The target was the endoribonuclease YbeY from Alphaproteobacteria.

Target sequence: MILGELDITRGDEAWLACDELITAAVKAALETCDQDTNGRACELSILLSDNDQVQELNREYREKDKPTNVLSFPALECEAPGELVLEPGPLHLGDIILAHGVVEVEAREQKITMEDHLTHLILHGVLHLLGYDHIEDEEAEVMESLEIALLKDFGIANPYASEAE

Starting nanobody sequence: QVQLQESGGGLVQAGGSLRLSCAASGTTLRISSGGWYRQAPGKERELVAGIGLLGRTRYADSVKGRFTISRDNAKNTVYLQMNSLKPEDTAVYYCAVTVGKGGGPYGEERYWGQGTQVTVSS

Structure prediction before any mutation:
């Protein structure tokens, strides 16, 4: 799949310059999902936000009144993997929103860089927009295997190694 | 059960305007994505306009510059303002929305309206 327009907006000034990192992660995830889009470019939006905004979205859309690291919302026109709305123009995937404070705390607690953690969360969010799911064990294994392979290309260690125990 | 209440269709002369509304009820969750599709007799259903969680809009080329999609989160409603209407815009218009969950499977969260007729006379 080919990246078209990627819209990155900052809702929190705490985010350091990361647009190139995010773009590279998005491209890598899309290239792994080699579906025939009939030459359509993929578009998505990313909001680099704070804990309060993510908590509000999590409450309003998931009935969970707490912040989380990343939320992803697939677009209407994006069916499950292999089901495309056949129309001209860009293929809109949806939206990804990140909470700076949660991501920062998680990176510190896991003793990894903010950049490596952000890369993983972007890959994770894009795979969710493409219809991958982490709910059932078999689906989780497929999604995690893709993430591990993609992260390896970025020189990032398997984030699920401690869970294999 | 989520229910969609569509309104604003009808008969209008070419060059006129209509405003379609699509309100979600039967849920405490907000519309995350909204859109309007249309289907003319003998044609396939096509996307007219879409609006995402973050407010980004998209339009079919045939309506760009004439139609505007918007949302009112307080009313859990998506709107389609249709200006400079043409006979070619005659179709049944369907609202489609996703409600609530981020990151879930697509089709099981999506809801469709029953459709509203828009007829543009010359």
């Amino acid at each position: 799949m080919i990246l078209g327009e990627l819209d990155i907006t900052r809702g929190d000034e705490a985010w350091l310059a990361c647009d190139e990192l995010i773009t590279a992660a998005v491209k890598a995830a899309l290239e792994t999902c080699d579906q025939d889009t009939n030459g359509r470019a993929c578009e998505l939006s990313i909001l680099l936000s704070d804990n309060d905004q993510v908590q509000e979205l999590n409450r309003e859309y998931r009935e969970k009144d707490k912040p989380t690291n990343v939320l992803s919302f697939p677009a209407l026109e994006c069916e499950a993997p292999g089901e495309l709305v056949l129309e001209p123009g860009p293929l809109h995937l949806g939206d990804i929103i990140l909470a700076h404070g949660v991501v920062e705390v998680e990176a510190r607690e896991q003793k990894i860089t903010m950049e490596d953690h952000l890369t993983h969360l972007i890959l994770h969010g894009v795979l969710h927009l493409l219809g991958y799911d982490h709910i059932e064990d078999e689906e989780a294994e497929v999604m995690e295997s893709l993430e591990i392979a993609l992260l390896k290309d970025f020189g990032i260690a398997n984030p699920y190694a401690s869970e294999a125990e | 059960q989520v229910q969609l209440q569509e309104s604003g269709g009808g008969l209008v002369q070419a060059g006129g305007s209509l405003r379609l509304s699509c309100a979600a009820s039967g849920t405490t969750l907000r519309i995350s994505s909204g859109g309007w599709y249309r289907q003319a007799p003998g044609k396939e259903r096509e996307l007219v306009a879409g609006i995402g969680l973050l407010g980004r809009t998209r339009y079919a080329d045939s309506v760009k510059g004439r139609f505007t999609i918007s949302r009112d989160n307080a009313k859990n409603t998506v709107y389609l303002q249709m200006n400079s209407l043409k006979p070619e815009d005659t179709a049944v218009y369907y609202c489609a929305v996703t409600v609530g969950k981020g990151g879930g499977p697509y089709g099981e969260e999506r809801y469709w309206g029953q459709g509203t007729q828009v007829t543009v006379s010359s």

All structures and binding effects described here were computed, and none were measured.

The first variant, L54N+G100F, was predicted to bind worse than the starting nanobody. In the binder's CDR2, L54 had rested against target S45, L47, D95 and I97, whereas the polar asparagine only grazed L47 and D95. In CDR3, F100 reached target R62, but neighbouring K101 lost its backbone hydrogen bond to target Y61. Either edit could have been responsible, and the starting design remained the template for further edits.

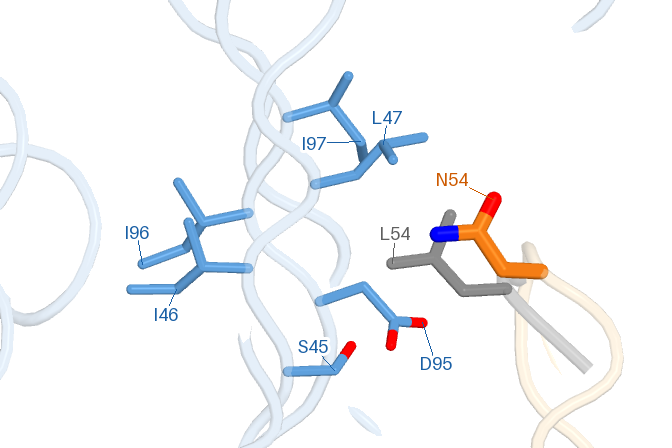
L54N near target S45, L47, D95 and I97, with the old side chain gray, the new one orange and target residues blue. These views use one predicted model apiece and draw its polar contacts as dashes; some don't hold up in repeat predictions, and the text doesn't count them.

Y106F, in CDR3, was predicted to be neutral. The tyrosine had touched target E79, A80 and G131; without its hydroxyl, the ring found no consistent partner, while binder Y37 met target L84. The template stayed the same.

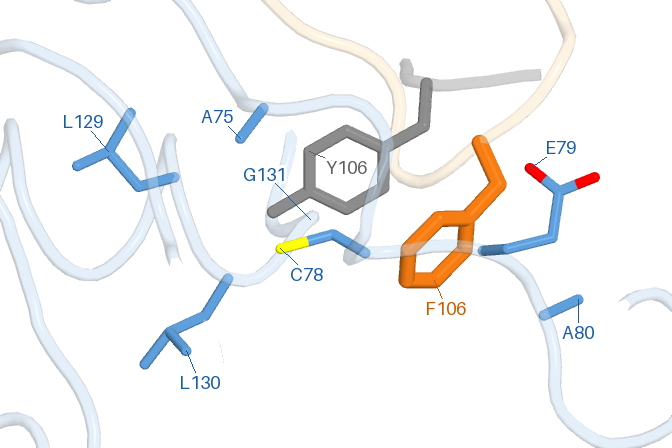
Y106F with target E79, A80 and G131.

G34W, in CDR1, was predicted to impair binding and was dropped. The glycine had only skimmed target L76, and the bulky tryptophan made no lasting contact. The binder shifted, its R30, L53 and L54 losing their packing against target E60, D95 and S45, respectively.

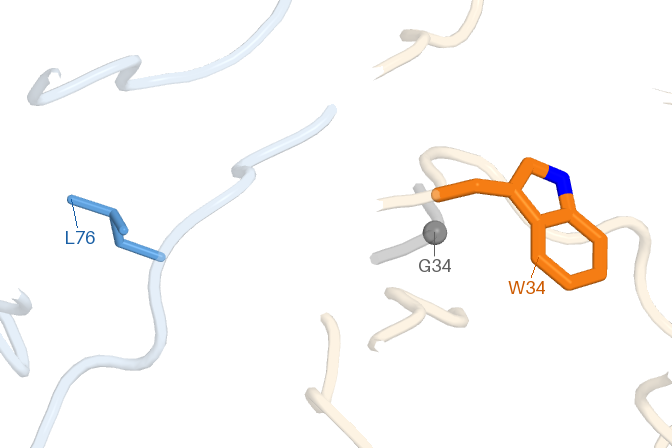
G34W beside target L76.

T98L, in CDR3, was predicted to improve binding and became the template. Both side chains lay against target L76, but the larger, nonpolar leucine probably suited that hydrophobic neighbour better. Binder S33 also gained a hydrogen bond to the backbone of target L76.

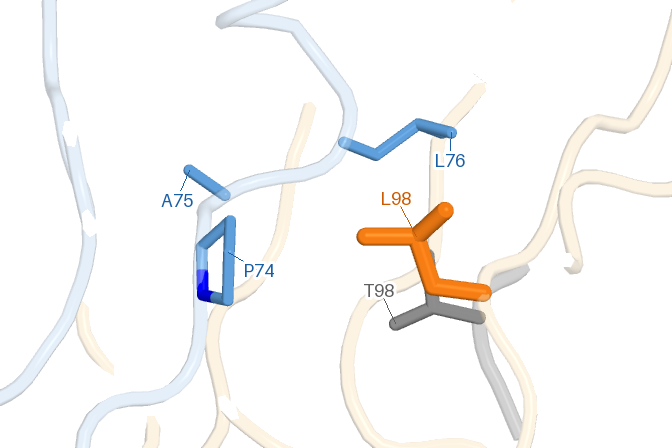
T98L with target P74, A75 and L76.

R58N, in CDR2, was predicted to be strongly deleterious. The arginine had lain along target E77 and H92 and hydrogen-bonded to the backbone of P90. Asparagine merely rested on P90, and the binder moved, losing the new S33 bond. A long, positive side chain seemed to suit this acidic neighbourhood, and R58 stayed.

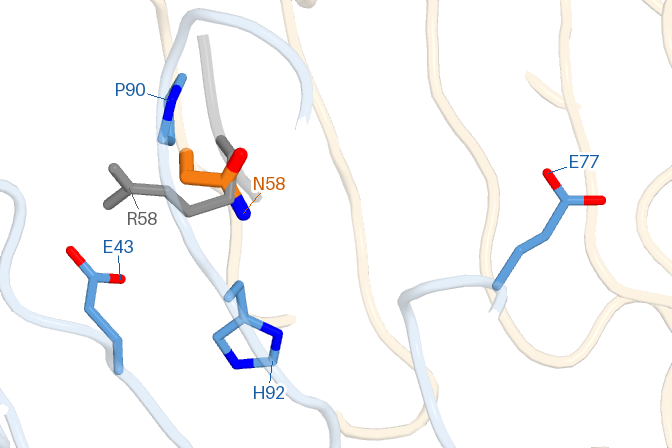
R58N among target E43, E77, P90 and H92.

The CDR2 variant L53F+L54M was predicted to bind better, and both edits entered the template. F53 kept the leucine's partners, target L57, Y61, F73, D95 and I97, perhaps filling this largely hydrophobic patch more fully. M54 stayed against target L47 and D95 and added a backbone hydrogen bond to D95. The binder also shifted, its S33 bond moving from target L76 to P74. Neither edit could be credited alone.

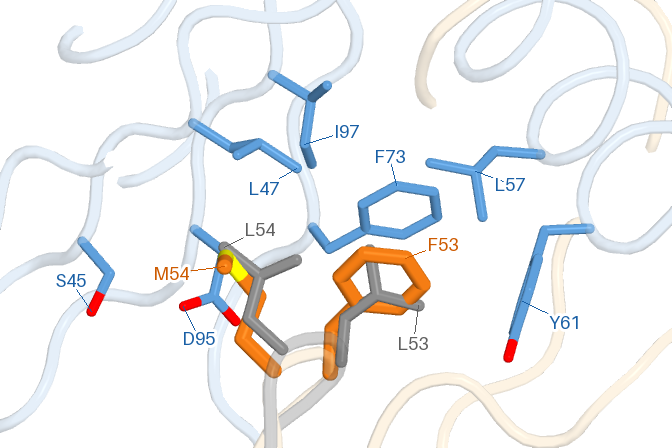
L53F+L54M with target L47, L57, Y61, F73, D95 and I97.

L29H+S33R, both in CDR1, was predicted to bind far worse and was discarded. Binder L29 had nestled against target Y61, R62 and E63, while S33 bonded to the backbone of target P74. The variant could not be placed reliably on the target, so there were no new contacts to interpret. Arginine may have been too large for the serine's spot.

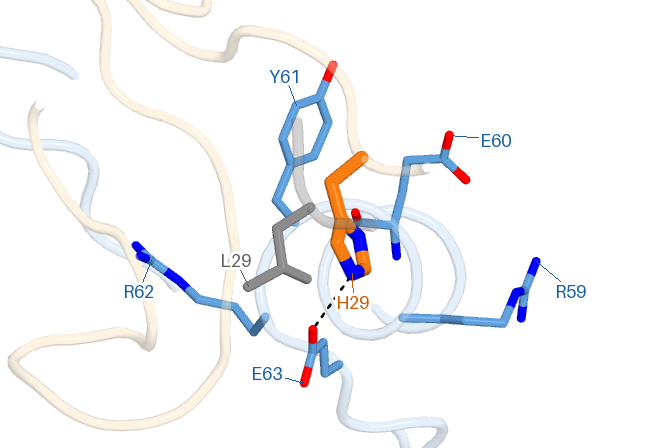
L29H, one edit of the pair, with target Y61, R62 and E63.

L29Y+Y106W, spanning CDR1 and CDR3, was predicted to be deleterious. Y29 kept the leucine's partners, but W106 exchanged packing against target H128, H134 and I135 for glancing contacts with R62, H128 and D133. Binder R30 also lost its backbone hydrogen bond to target E60. The two edits' effects could not be separated, and neither was kept.

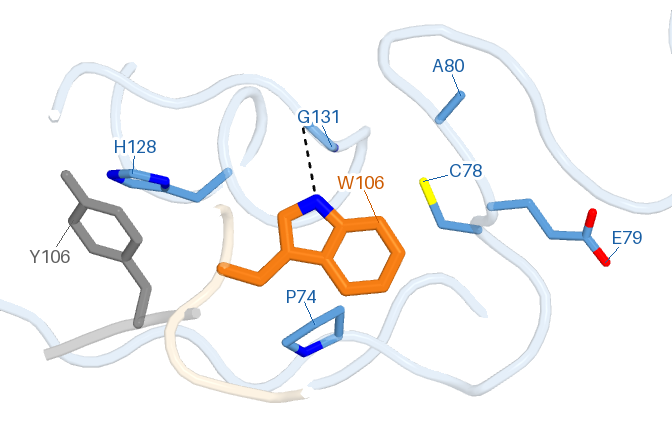
Y106W near target E79, H128 and G131, with the old binder laid onto the new pose.

On its own, L29H was predicted to impair binding and was set aside. Histidine held on to target E63 but let go of Y61 and R62, and binder R30 again lost its bond to target E60. The penalty was milder than for L29H+S33R, suggesting that S33R had added harm.

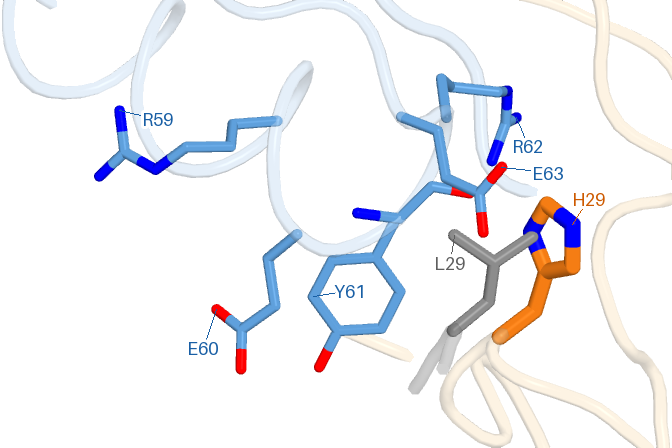
L29H alone beside target residues R59 through E63.

G52R, in CDR2, was predicted to be beneficial and joined the template. Glycine had scarcely reached target D95. Arginine formed a salt bridge with it, hydrogen-bonded to target S45 and H92, and lay against A75, H92 and G94. It apparently filled unused space while bringing a positive charge to an acidic partner.

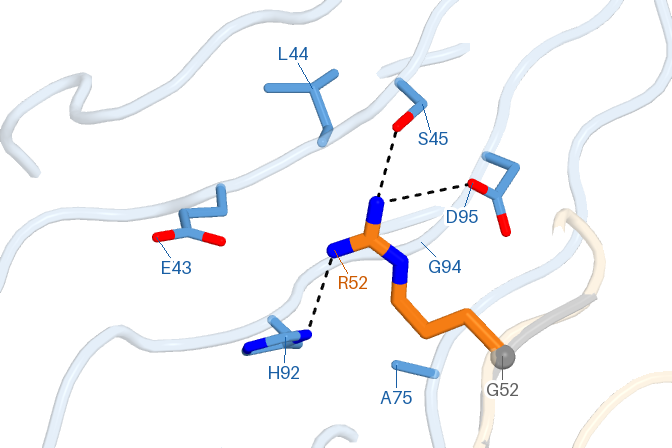
G52R with target S45, A75, H92, G94 and D95.

S33R+L98R, in CDR1 and CDR3, was predicted to impair binding severely. In the template, S33 bonded to the backbone of target P74, and L98 covered target P74 and L76. No trustworthy arrangement emerged for the variant, plausibly because this nonpolar stretch could not accommodate two long, charged side chains. Neither edit was kept.

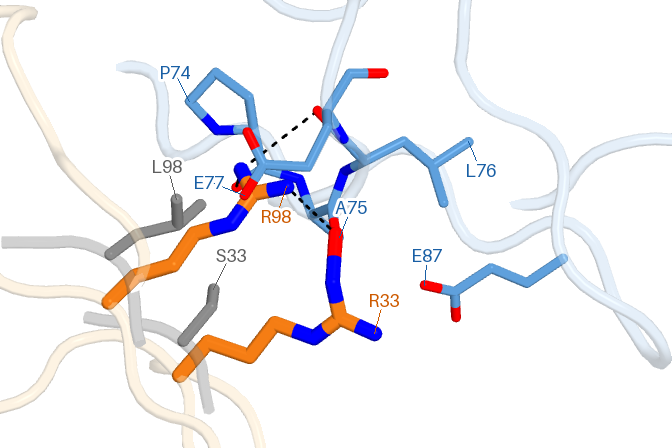
S33R+L98R near target P74, A75, L76 and E77.

R52N+R56N, in CDR2, was predicted to bind worse. N52 retained only a faint contact with target D95, and N56 lost the salt bridges that R56 had made to target E5 and E43. Removing positive charges from this acidic surface was the likely cost, though each edit's share was unclear. Both arginines stayed.

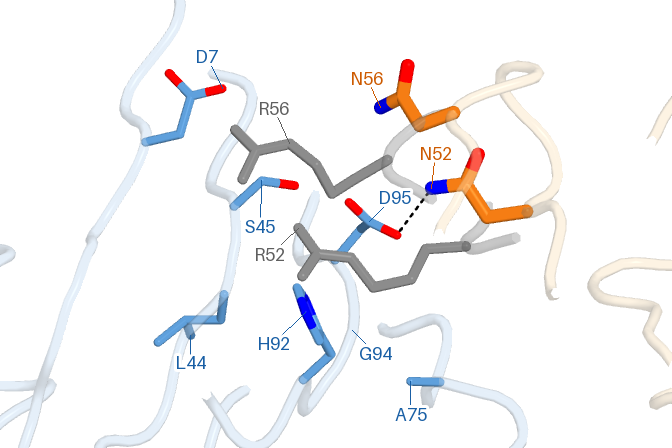
R52N+R56N with target D7, S45, H92 and D95.

G100P, in CDR3, was predicted to be deleterious and was not kept. Proline sat more snugly on target Y61 than glycine had, but binder R30 lost its backbone bond to target E60, and binder R58 its packing against target E77 and E87. The rigid ring may have constrained the loop at the expense of contacts elsewhere.

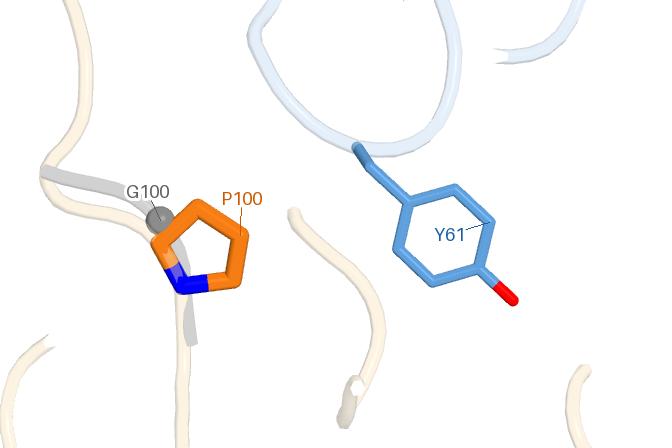
G100P beside target Y61.

L29K, in CDR1, was predicted to leave binding about the same, so the template kept leucine. Like histidine, lysine touched only target E63, so losing Y61 and R62 was not necessarily costly. Here, however, binder R30 kept its backbone bond, and binder R52 gained a salt bridge to target E43, possibly offsetting lost packing around target E77 and E87.

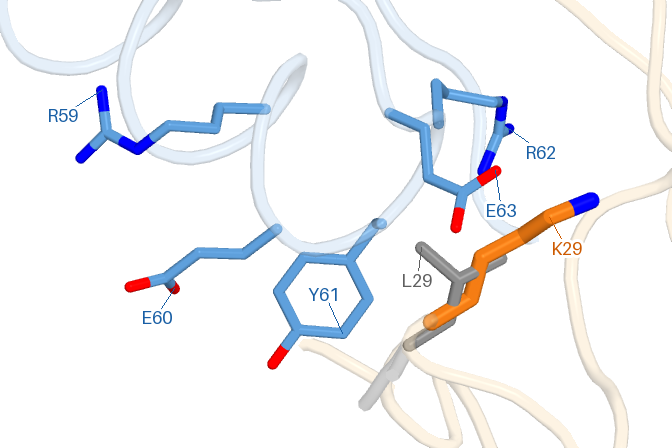
L29K with target E60, Y61, R62 and E63.

R52V, in CDR2, was predicted to bind far worse and was rejected. Valine touched target A75 but could supply neither the arginine's hydrogen bonds nor its salt bridge to target D95. Binder R58 also lost packing against target E77 and E87 and its hydrogen bond to the backbone of P88.

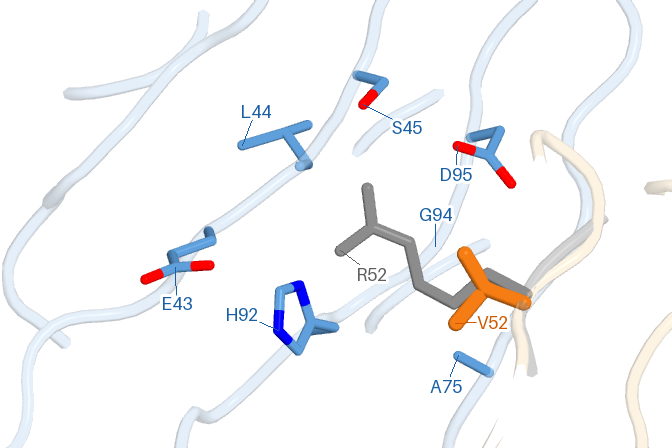
R52V among target S45, A75, H92 and D95.

R52A+Y106F, in CDR2 and CDR3, was predicted to impair binding, leaving the template unchanged. A52 only brushed target D95, while F106 stayed on target H128 and traded H134 for G131. Since Y106F had been neutral in an earlier template, the missing arginine was the likelier cause. The contacts did not explain why this variant suffered less than R52V.

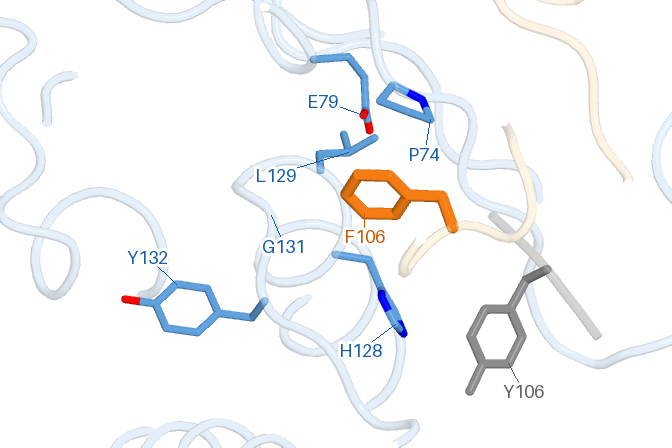
Y106F near target H128, G131 and Y132, with the old binder laid onto the new pose.

The best design overall carried G52R+L53F+L54M+T98L. It was predicted to bind far better than the starting nanobody, with a confidently modelled interface.

Final sequence: QVQLQESGGGLVQAGGSLRLSCAASGTTLRISSGGWYRQAPGKERELVAGIRFMGRTRYADSVKGRFTISRDNAKNTVYLQMNSLKPEDTAVYYCAVLVGKGGGPYGEERYWGQGTQVTVSS

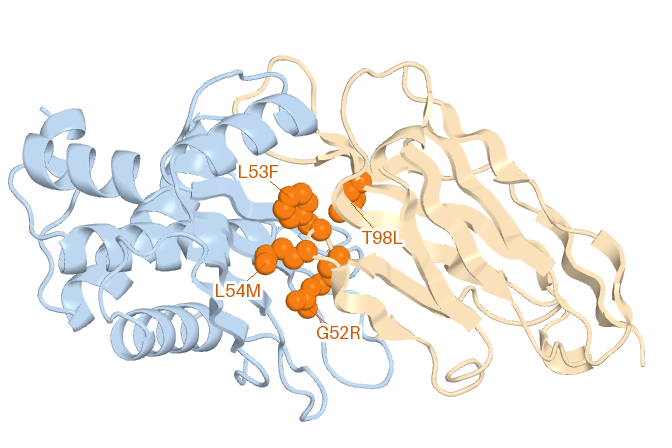
The whole final complex, with the target pale blue, the binder pale orange and the side chains that differ from the start as orange spheres.

Taken together, the predictions favored a CDR2 that combined positive charge with hydrophobic bulk. Binder R52 paired with target D95 and bonded to S45 and H92, while binder R56 and R58 met the target's acidic E5, E43 and E77. Beside them, the large nonpolar pair F53 and M54 covered target L47, L57, Y61, F73 and I97.

Elsewhere, they favored leucine at binder position 98 against target P74 and L76, a small hydrogen-bonding serine at 33, and a CDR1 that preserved the backbone bond between binder R30 and target E60. Binder positions 29 and 106 allowed some latitude, accepting lysine and phenylalanine, respectively, without a predicted gain.

The predictions argued against shortening the binder's arginines at 52 or 58, and against tryptophan at 34, proline at 100 or histidine at 29. Arginine at 33 or 98 and asparagine at 54 or 56 also looked unfavorable, although these appeared only in paired edits.